# Editing a minibinder against a YCII-related protein

The target was a YCII-related domain-containing protein from Chloroflexota: MGSFSEVPLPDFIYLIHPLREGFFENPTEEENTAMEEHFQYLKTGMHTGQVVLAGPCLDDTFGLVVFQAQDETSAHAFMMEDPSIQKNVMMAELHPFRISLLGTR

The starting binder was a helical miniprotein of 73 residues: MEDIVDAKIRALQEASDSGDDALIRHAEELIELLDKLAGDGSRSRRSRRRYRRLARNYKEAVAYLRAKKEAAQ

Here is the predicted structure of the unmutated complex.
């Protein structure tokens, strides 16, 4: 995302981890629903250009969201509004980031 | 065999459908339990570290919800 005269927005990441130890082996119905909403939240962010990439570690270590926001306050709000966090399925940590290299697939 | 912390997290998940006030109340109860467990020397270092991470998470969540509630008033 960008505009004719606008400086590019800063990059951030947030990492997500399940709050419950039992999440991966036996997710609840509520947890599955929240993760579906989480997926839609990120798809919407990708369509608007706010989310650059997202996905889980396949070894269950964490999920990652790479995104842009105006500042740390708005980045924190974007993270906290993620349904997986709102509905107490995932905990998250926010970090300022720089996309130094981005490849194509 | 689900542990007591996971059971309370599930209860908190159900409370999120009941509104922010209920969520804050349940989260504060859980924070109190987690702080107690994190200080319990009879528990493993790994468990106490988990409890500290969870407590931090819920403290931040409560602070966010309270700030959002204040802004909406």
């Amino acid at each position: 995302m960008g505009s004719f005269s606008e400086v590019p927005l800063p990059d951030f990441i947030y990492l997500i981890h399940p709050l419950r130890e039992g999440f991966f082996e036996n997710p609840t119905e509520e947890e599955n629903t929240a993760m579906e909403e989480h997926f839609q939240y990120l798809k919407t962010g990708m369509h608007t250009g706010q989310v650059v990439l997202a996905g889980p570690c396949l070894d269950d270590t964490f999920g990652l969201v790479v995104f842009q926001a105006q500042d740390e306050t708005s980045a924190h709000a974007f993270m906290m509004e993620d349904p997986s966090i709102q509905k107490n399925v995932m905990m998250a940590e926010l970090h300022p980031f720089r996309i130094s290299l981005l490849g194509t697939r | 065999m689900e542990d007591i912390v996971d059971a309370k997290i599930r209860a908190l998940q159900e409370a999120s459908d009941s509104g922010d006030d209920a969520l804050i109340r349940h989260a504060e109860e859980l924070i109190e339990l987690l702080d107690k467990l994190a200080g319990d020397g009879s528990r493993s270092r790994r468990s106490r570290r988990r409890y500290r991470r969870l407590a931090r998470n819920y403290k931040e969540a409560v602070a966010y919800l309270r700030a959002k509630k204040e802004a909406a008033q």

The site combined a target loop carrying L19, R20 and E21, another carrying N88, a strand around M91, and helices bearing E31, M80 and E81. The binder's first helix lay against the two loops and E31, while its third ran from L19 across M91 to M80. Every structure and outcome here came from a computer prediction, and none was measured at the bench. Each variant was made from the best design so far, the parent sequence, and compared with it.

1. The first variant, D6→N, A61→L and Y64→K, was predicted to diminish binding sharply. In the parent, D6 formed a salt bridge with target R20, A61 grazed target M80, and Y64 rested on M80 while hydrogen-bonding to target E81. The edits removed an acid and an aromatic ring, but the variant had no reliable placement to show which mattered.

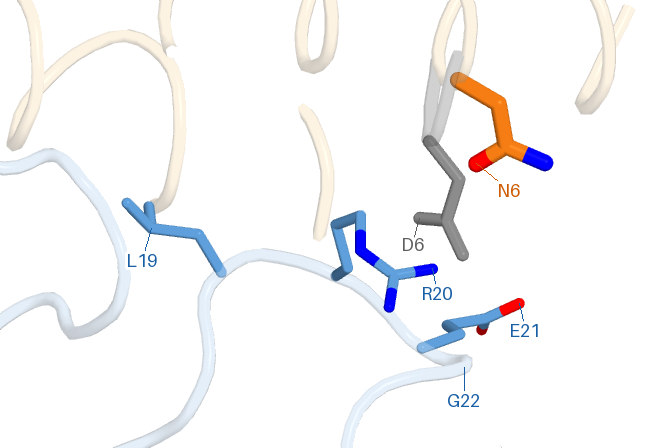
D6→N overlaid on the parent's pose, with the old side chain gray, the new one orange, and target L19, R20, E21 and G22 blue. Throughout, dashed lines are the polar contacts of just the one model drawn; some don't hold up in repeat predictions, and the text doesn't count them.

2. Together, Q13→E, L23→I and L54→M were computed to be strongly unfavorable. Q13 had hydrogen-bonded to target E31 and the N88 backbone, L23 had brushed target N88, and L54 had covered target L19 and M91. No dependable complex emerged, though an acid at position 13 would plausibly repel E31.

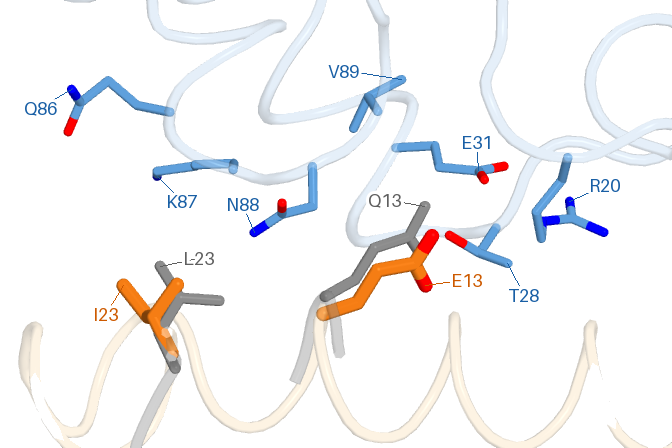
Q13→E and L23→I overlaid on the parent's pose, near target E31 and N88.

3. With L12→F, R53→K and A61→G, binding was predicted to diminish greatly. L12 had leaned on target N88, while R53 and A61 made only glancing contacts. The variant's position was too uncertain for contacts to explain the loss.

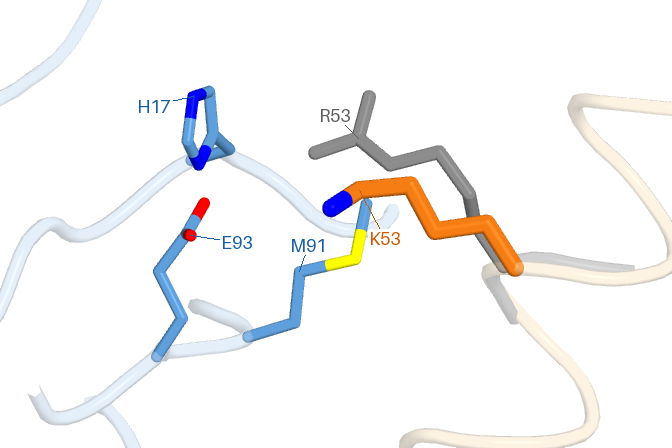
R53→K overlaid on the parent's pose, beside target H17, M91 and E93.

4. The edits I9→T, L12→H and L23→N were computed to be highly unfavorable. I9 had nestled against target L19 and R20, with both leucines near target N88. Making all three more polar may have weakened packing, but no convincing bound arrangement was found.

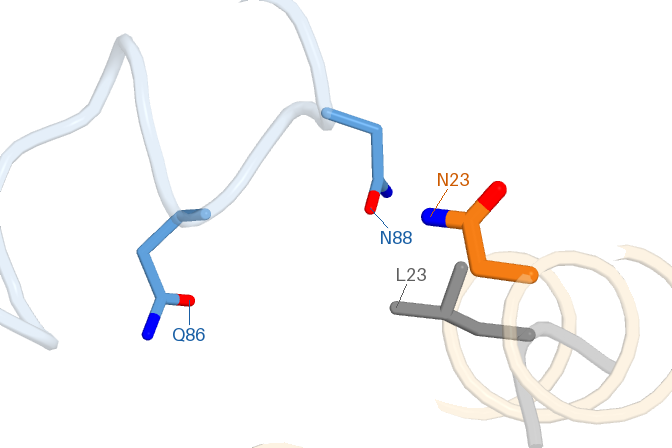
L23→N overlaid on the parent's pose, near target Q86 and N88.

5. Combining A22→P, Y58→Q and A61→L was predicted to boost binding greatly. Y58 had lain against target L19, whereas Q58 hydrogen-bonded to target N88, a natural pairing of two amides. The longer L61 settled onto the greasy side chain of target M80, and position 22 had no lasting contact before or after. Binder S16 also engaged target K87 and N88, and binder R53 gained a hydrogen bond to target H17. No single edit could claim the credit, and all three entered the parent sequence.

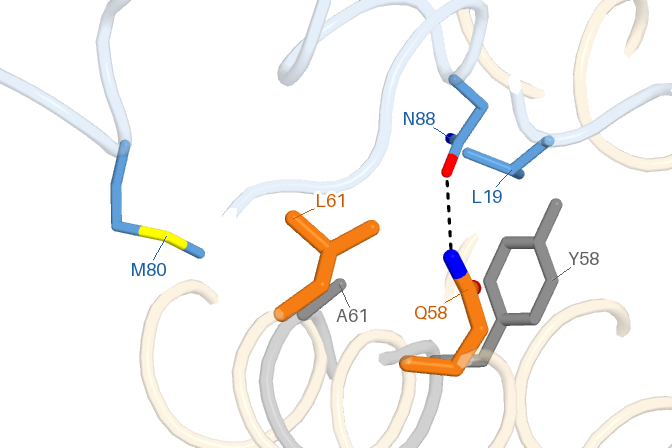
Y58→Q and A61→L with target L19, M80 and N88.

6. Next, S16→H, R50→F and N57→V were computed to be very unfavorable. H16 traded serine's hydrogen bond with target N88 for one to the target's Q86 backbone. F50 and V57 both touched target M91, but gave up hydrogen bonds to the target backbone at L19 and A92, respectively. Binder L61 and Y64 also lost contacts around target M80, suggesting that the third helix sat less well.

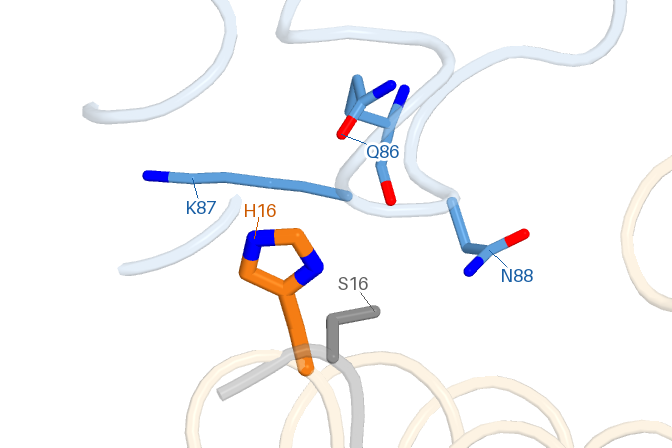
S16→H beside target Q86, K87 and N88.

7. A variant carrying D6→W, Q13→I and R50→Y was predicted to diminish binding severely. D6 had rested against target R20 and R50 against target E21. Isoleucine could not reproduce the hydrogen bonds of Q13, one possible cause, but the binder could not be placed with confidence.

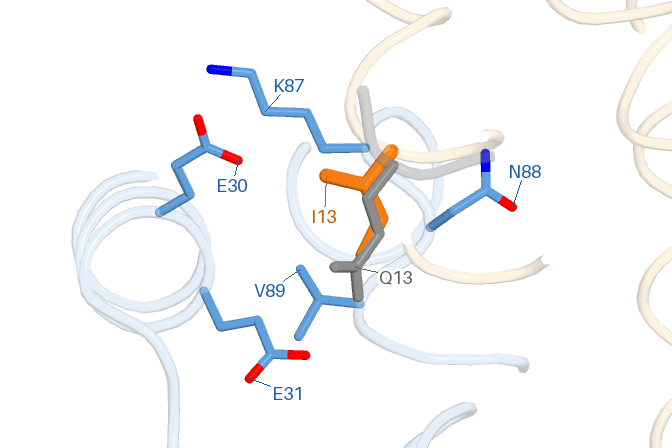
Q13→I overlaid on the parent's pose, near target E31, N88 and V89.

8. The set Q13→H, L23→M and Y64→F was computed to be strongly unfavorable. H13 kept the bond to the target's N88 backbone but lost the one to E31. F64 preserved the ring's packing but lacked the hydroxyl that bonded to target E81. M23 pressed against target K87 and N88, while binder S16 let go of both. The added packing apparently could not make up for the lost hydrogen bonds.

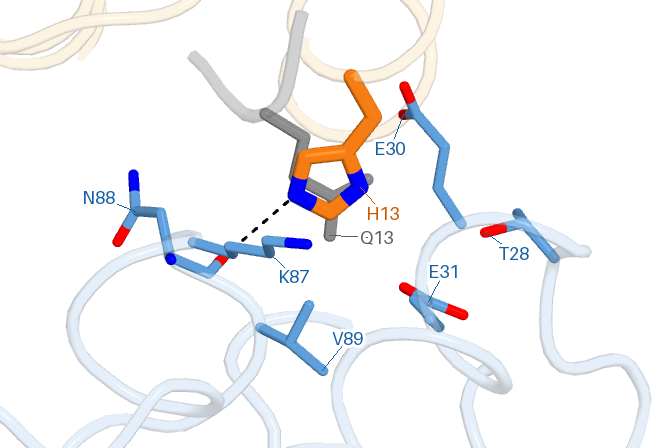
Q13→H among target E30, E31, N88 and V89.

9. On its own, N57→T was predicted to diminish binding. Threonine still touched target M91 but lost asparagine's hydrogen bond to the target's A92 backbone, and binder R50 came away from target E21. The short, branched side chain seemed to offer nothing in exchange.

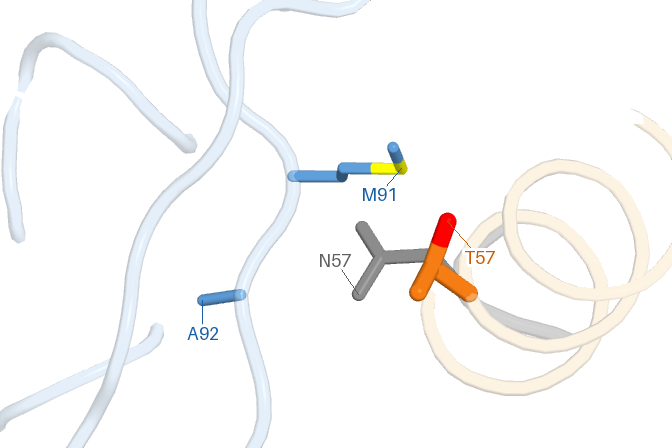
N57→T beside target M91 and A92.

10. The single edit Y64→K was computed to be highly unfavorable. Tyrosine had spread across target A77, M80 and E81 and hydrogen-bonded to E81. Lysine might seem a good partner for that acid, yet no reliable complex was predicted. The broad ring probably mattered more than a complementary charge, and its loss may also have hurt the first variant.

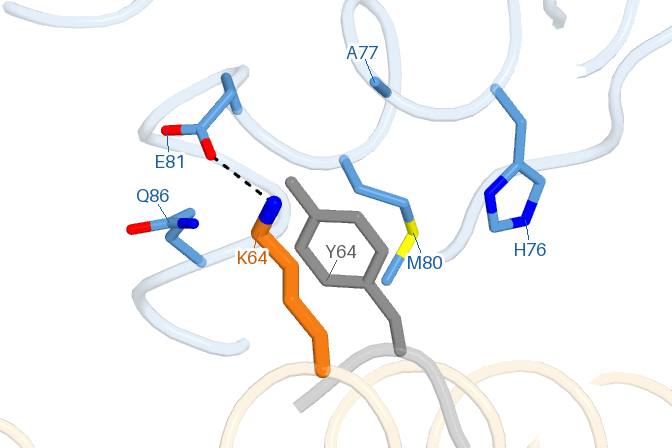
Y64→K with target H76, A77, M80 and E81.

11. For R10→N, L12→P and E60→W, binding was predicted to diminish steeply. R10 had been close to target R20, L12 against target N88, and E60 at the fringe of target H76 and M80. Proline may have disrupted the first helix, although there was no trustworthy placement to explain the result.

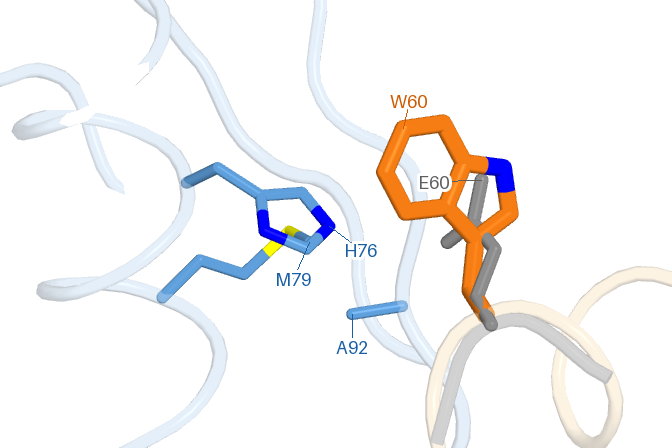
E60→W overlaid on the parent's pose, near target H76, M79 and A92.

12. The edit R10→F was computed to be roughly neutral. It replaced a positive charge near target R20 with a ring lying against target R20 and T28. Elsewhere, binder S16 gained a hydrogen bond, but binder N57 lost one and Y64 lost some packing. These changes may have cancelled out, and the parent sequence kept R10.

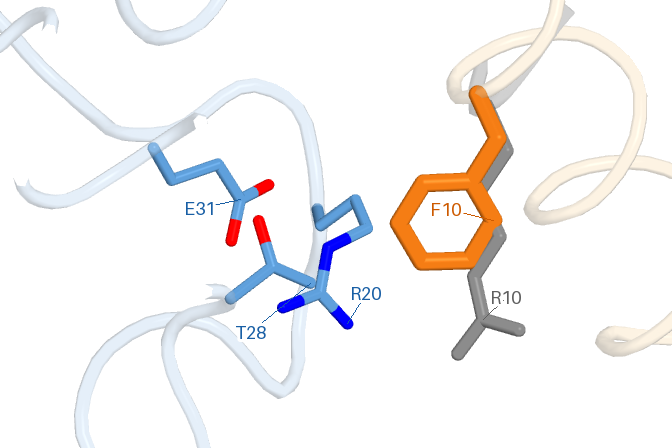
R10→F with target R20, T28 and E31.

13. With R50→G, predicted binding was essentially unchanged. Arginine had hydrogen-bonded to the target's L19 backbone and leaned on E21, while glycine made no persistent contact. Those interactions therefore seemed dispensable, perhaps because holding a long, flexible side chain still has a cost of its own. The edit was not kept.

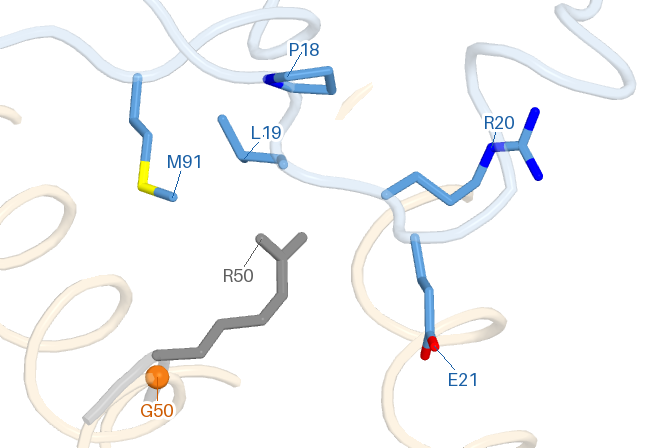
R50→G near target L19, R20, E21 and M91.

14. By itself, N57→F was predicted to boost binding. Asparagine had touched target M91 and bonded to the target's A92 backbone. The ring gave up that bond but lay against target M80, I85, M91 and A92, while binder L61 eased away from M80. Covering this hydrophobic patch probably supplied what the smaller threonine and valine had not. F57 joined the parent sequence.

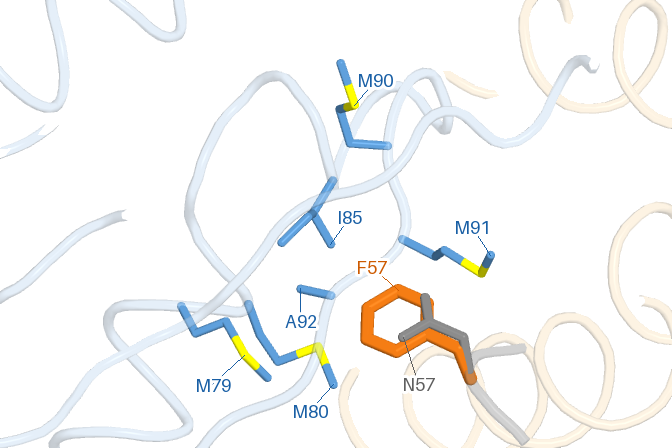
N57→F among target M80, I85, M91 and A92.

15. Taken together, S16→F, R50→Y and L61→M were computed to make little difference. F16 lay against target Q86 and K87 without serine's hydrogen bonds. Y50 kept the bond to the target's L19 backbone and reached M91, M61 made firmer contact with target M80, and binder D6 gained a salt bridge to target R20. Gains may have offset losses, and the parent sequence stood.

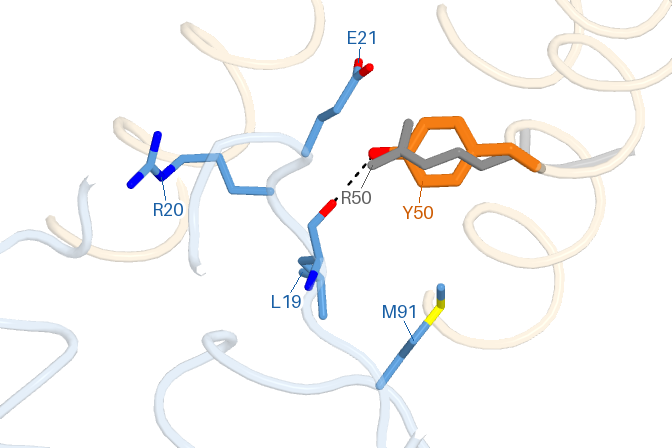
R50→Y with target L19, E21 and M91.

16. The combination I9→H, L12→E and D17→N was predicted to diminish binding greatly. Position 9 left target L19 and R20 and only skimmed target E30, position 12 lost target N88, and position 17 lost its faint contact with target K87. The binder shifted, making new contacts but separating its Q13 from target E31. As in the fourth variant, polar replacements at 9 and 12 may have unseated the first helix.

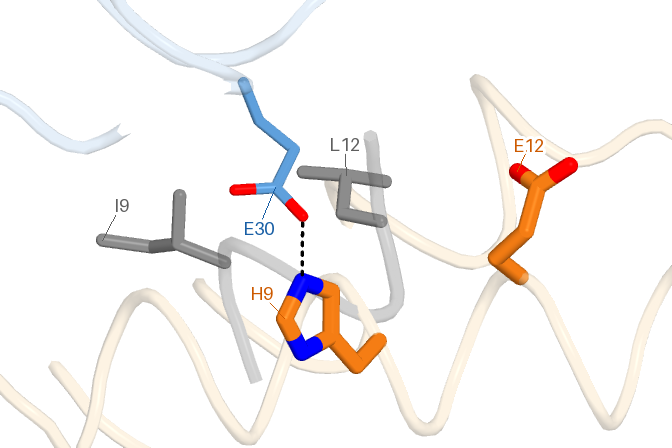
I9→H and L12→E with target E30, the parent overlaid on the variant's pose.

17. The edit Q13→R was computed to be unfavorable. Arginine turned the hydrogen bond with target E31 into a salt bridge and kept the bond to the target's N88 backbone. However, it also brought positive charge near target R20, and binder S16 lost its contacts with target K87 and N88. A neutral amide seemed better suited to this spot between opposite charges.

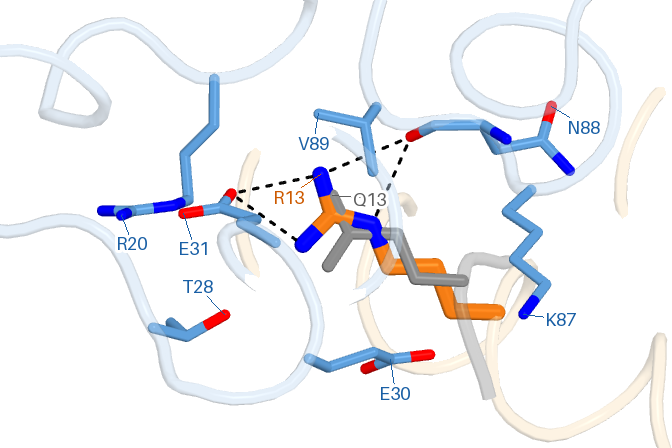
Q13→R among target R20, E31, K87 and N88.

The best design carried A22→P, N57→F, Y58→Q and A61→L, and was predicted to bind far better than the start, with a confidently modelled interface: MEDIVDAKIRALQEASDSGDDPLIRHAEELIELLDKLAGDGSRSRRSRRRYRRLARFQKELVAYLRAKKEAAQ

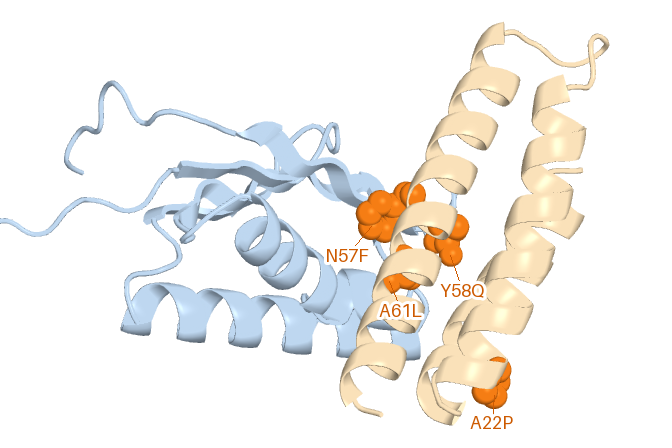
The final complex, with the target pale blue, the binder pale orange, and side chains that differ from the start as orange spheres.

So what did this target want? On the binder's third helix, the predictions favored two aromatic anchors: phenylalanine at 57, over target M80, I85, M91 and A92, and tyrosine at 64, against target A77, M80 and E81. Binder L54 covered target L19 and M91. Q58, bonded to target N88, and L61 were favored only as part of a group with P22.

On the first helix, the predictions favored glutamine at 13, bridging target E31 and the N88 backbone, and hydrophobic side chains at 9 and 12, though those two were only changed alongside other edits. Positions 10 and 50 tolerated the single edits tried. The predictions argued against charge at 13, lysine at 64 and small branched residues at 57, and against assuming that a new salt bridge would improve the interface.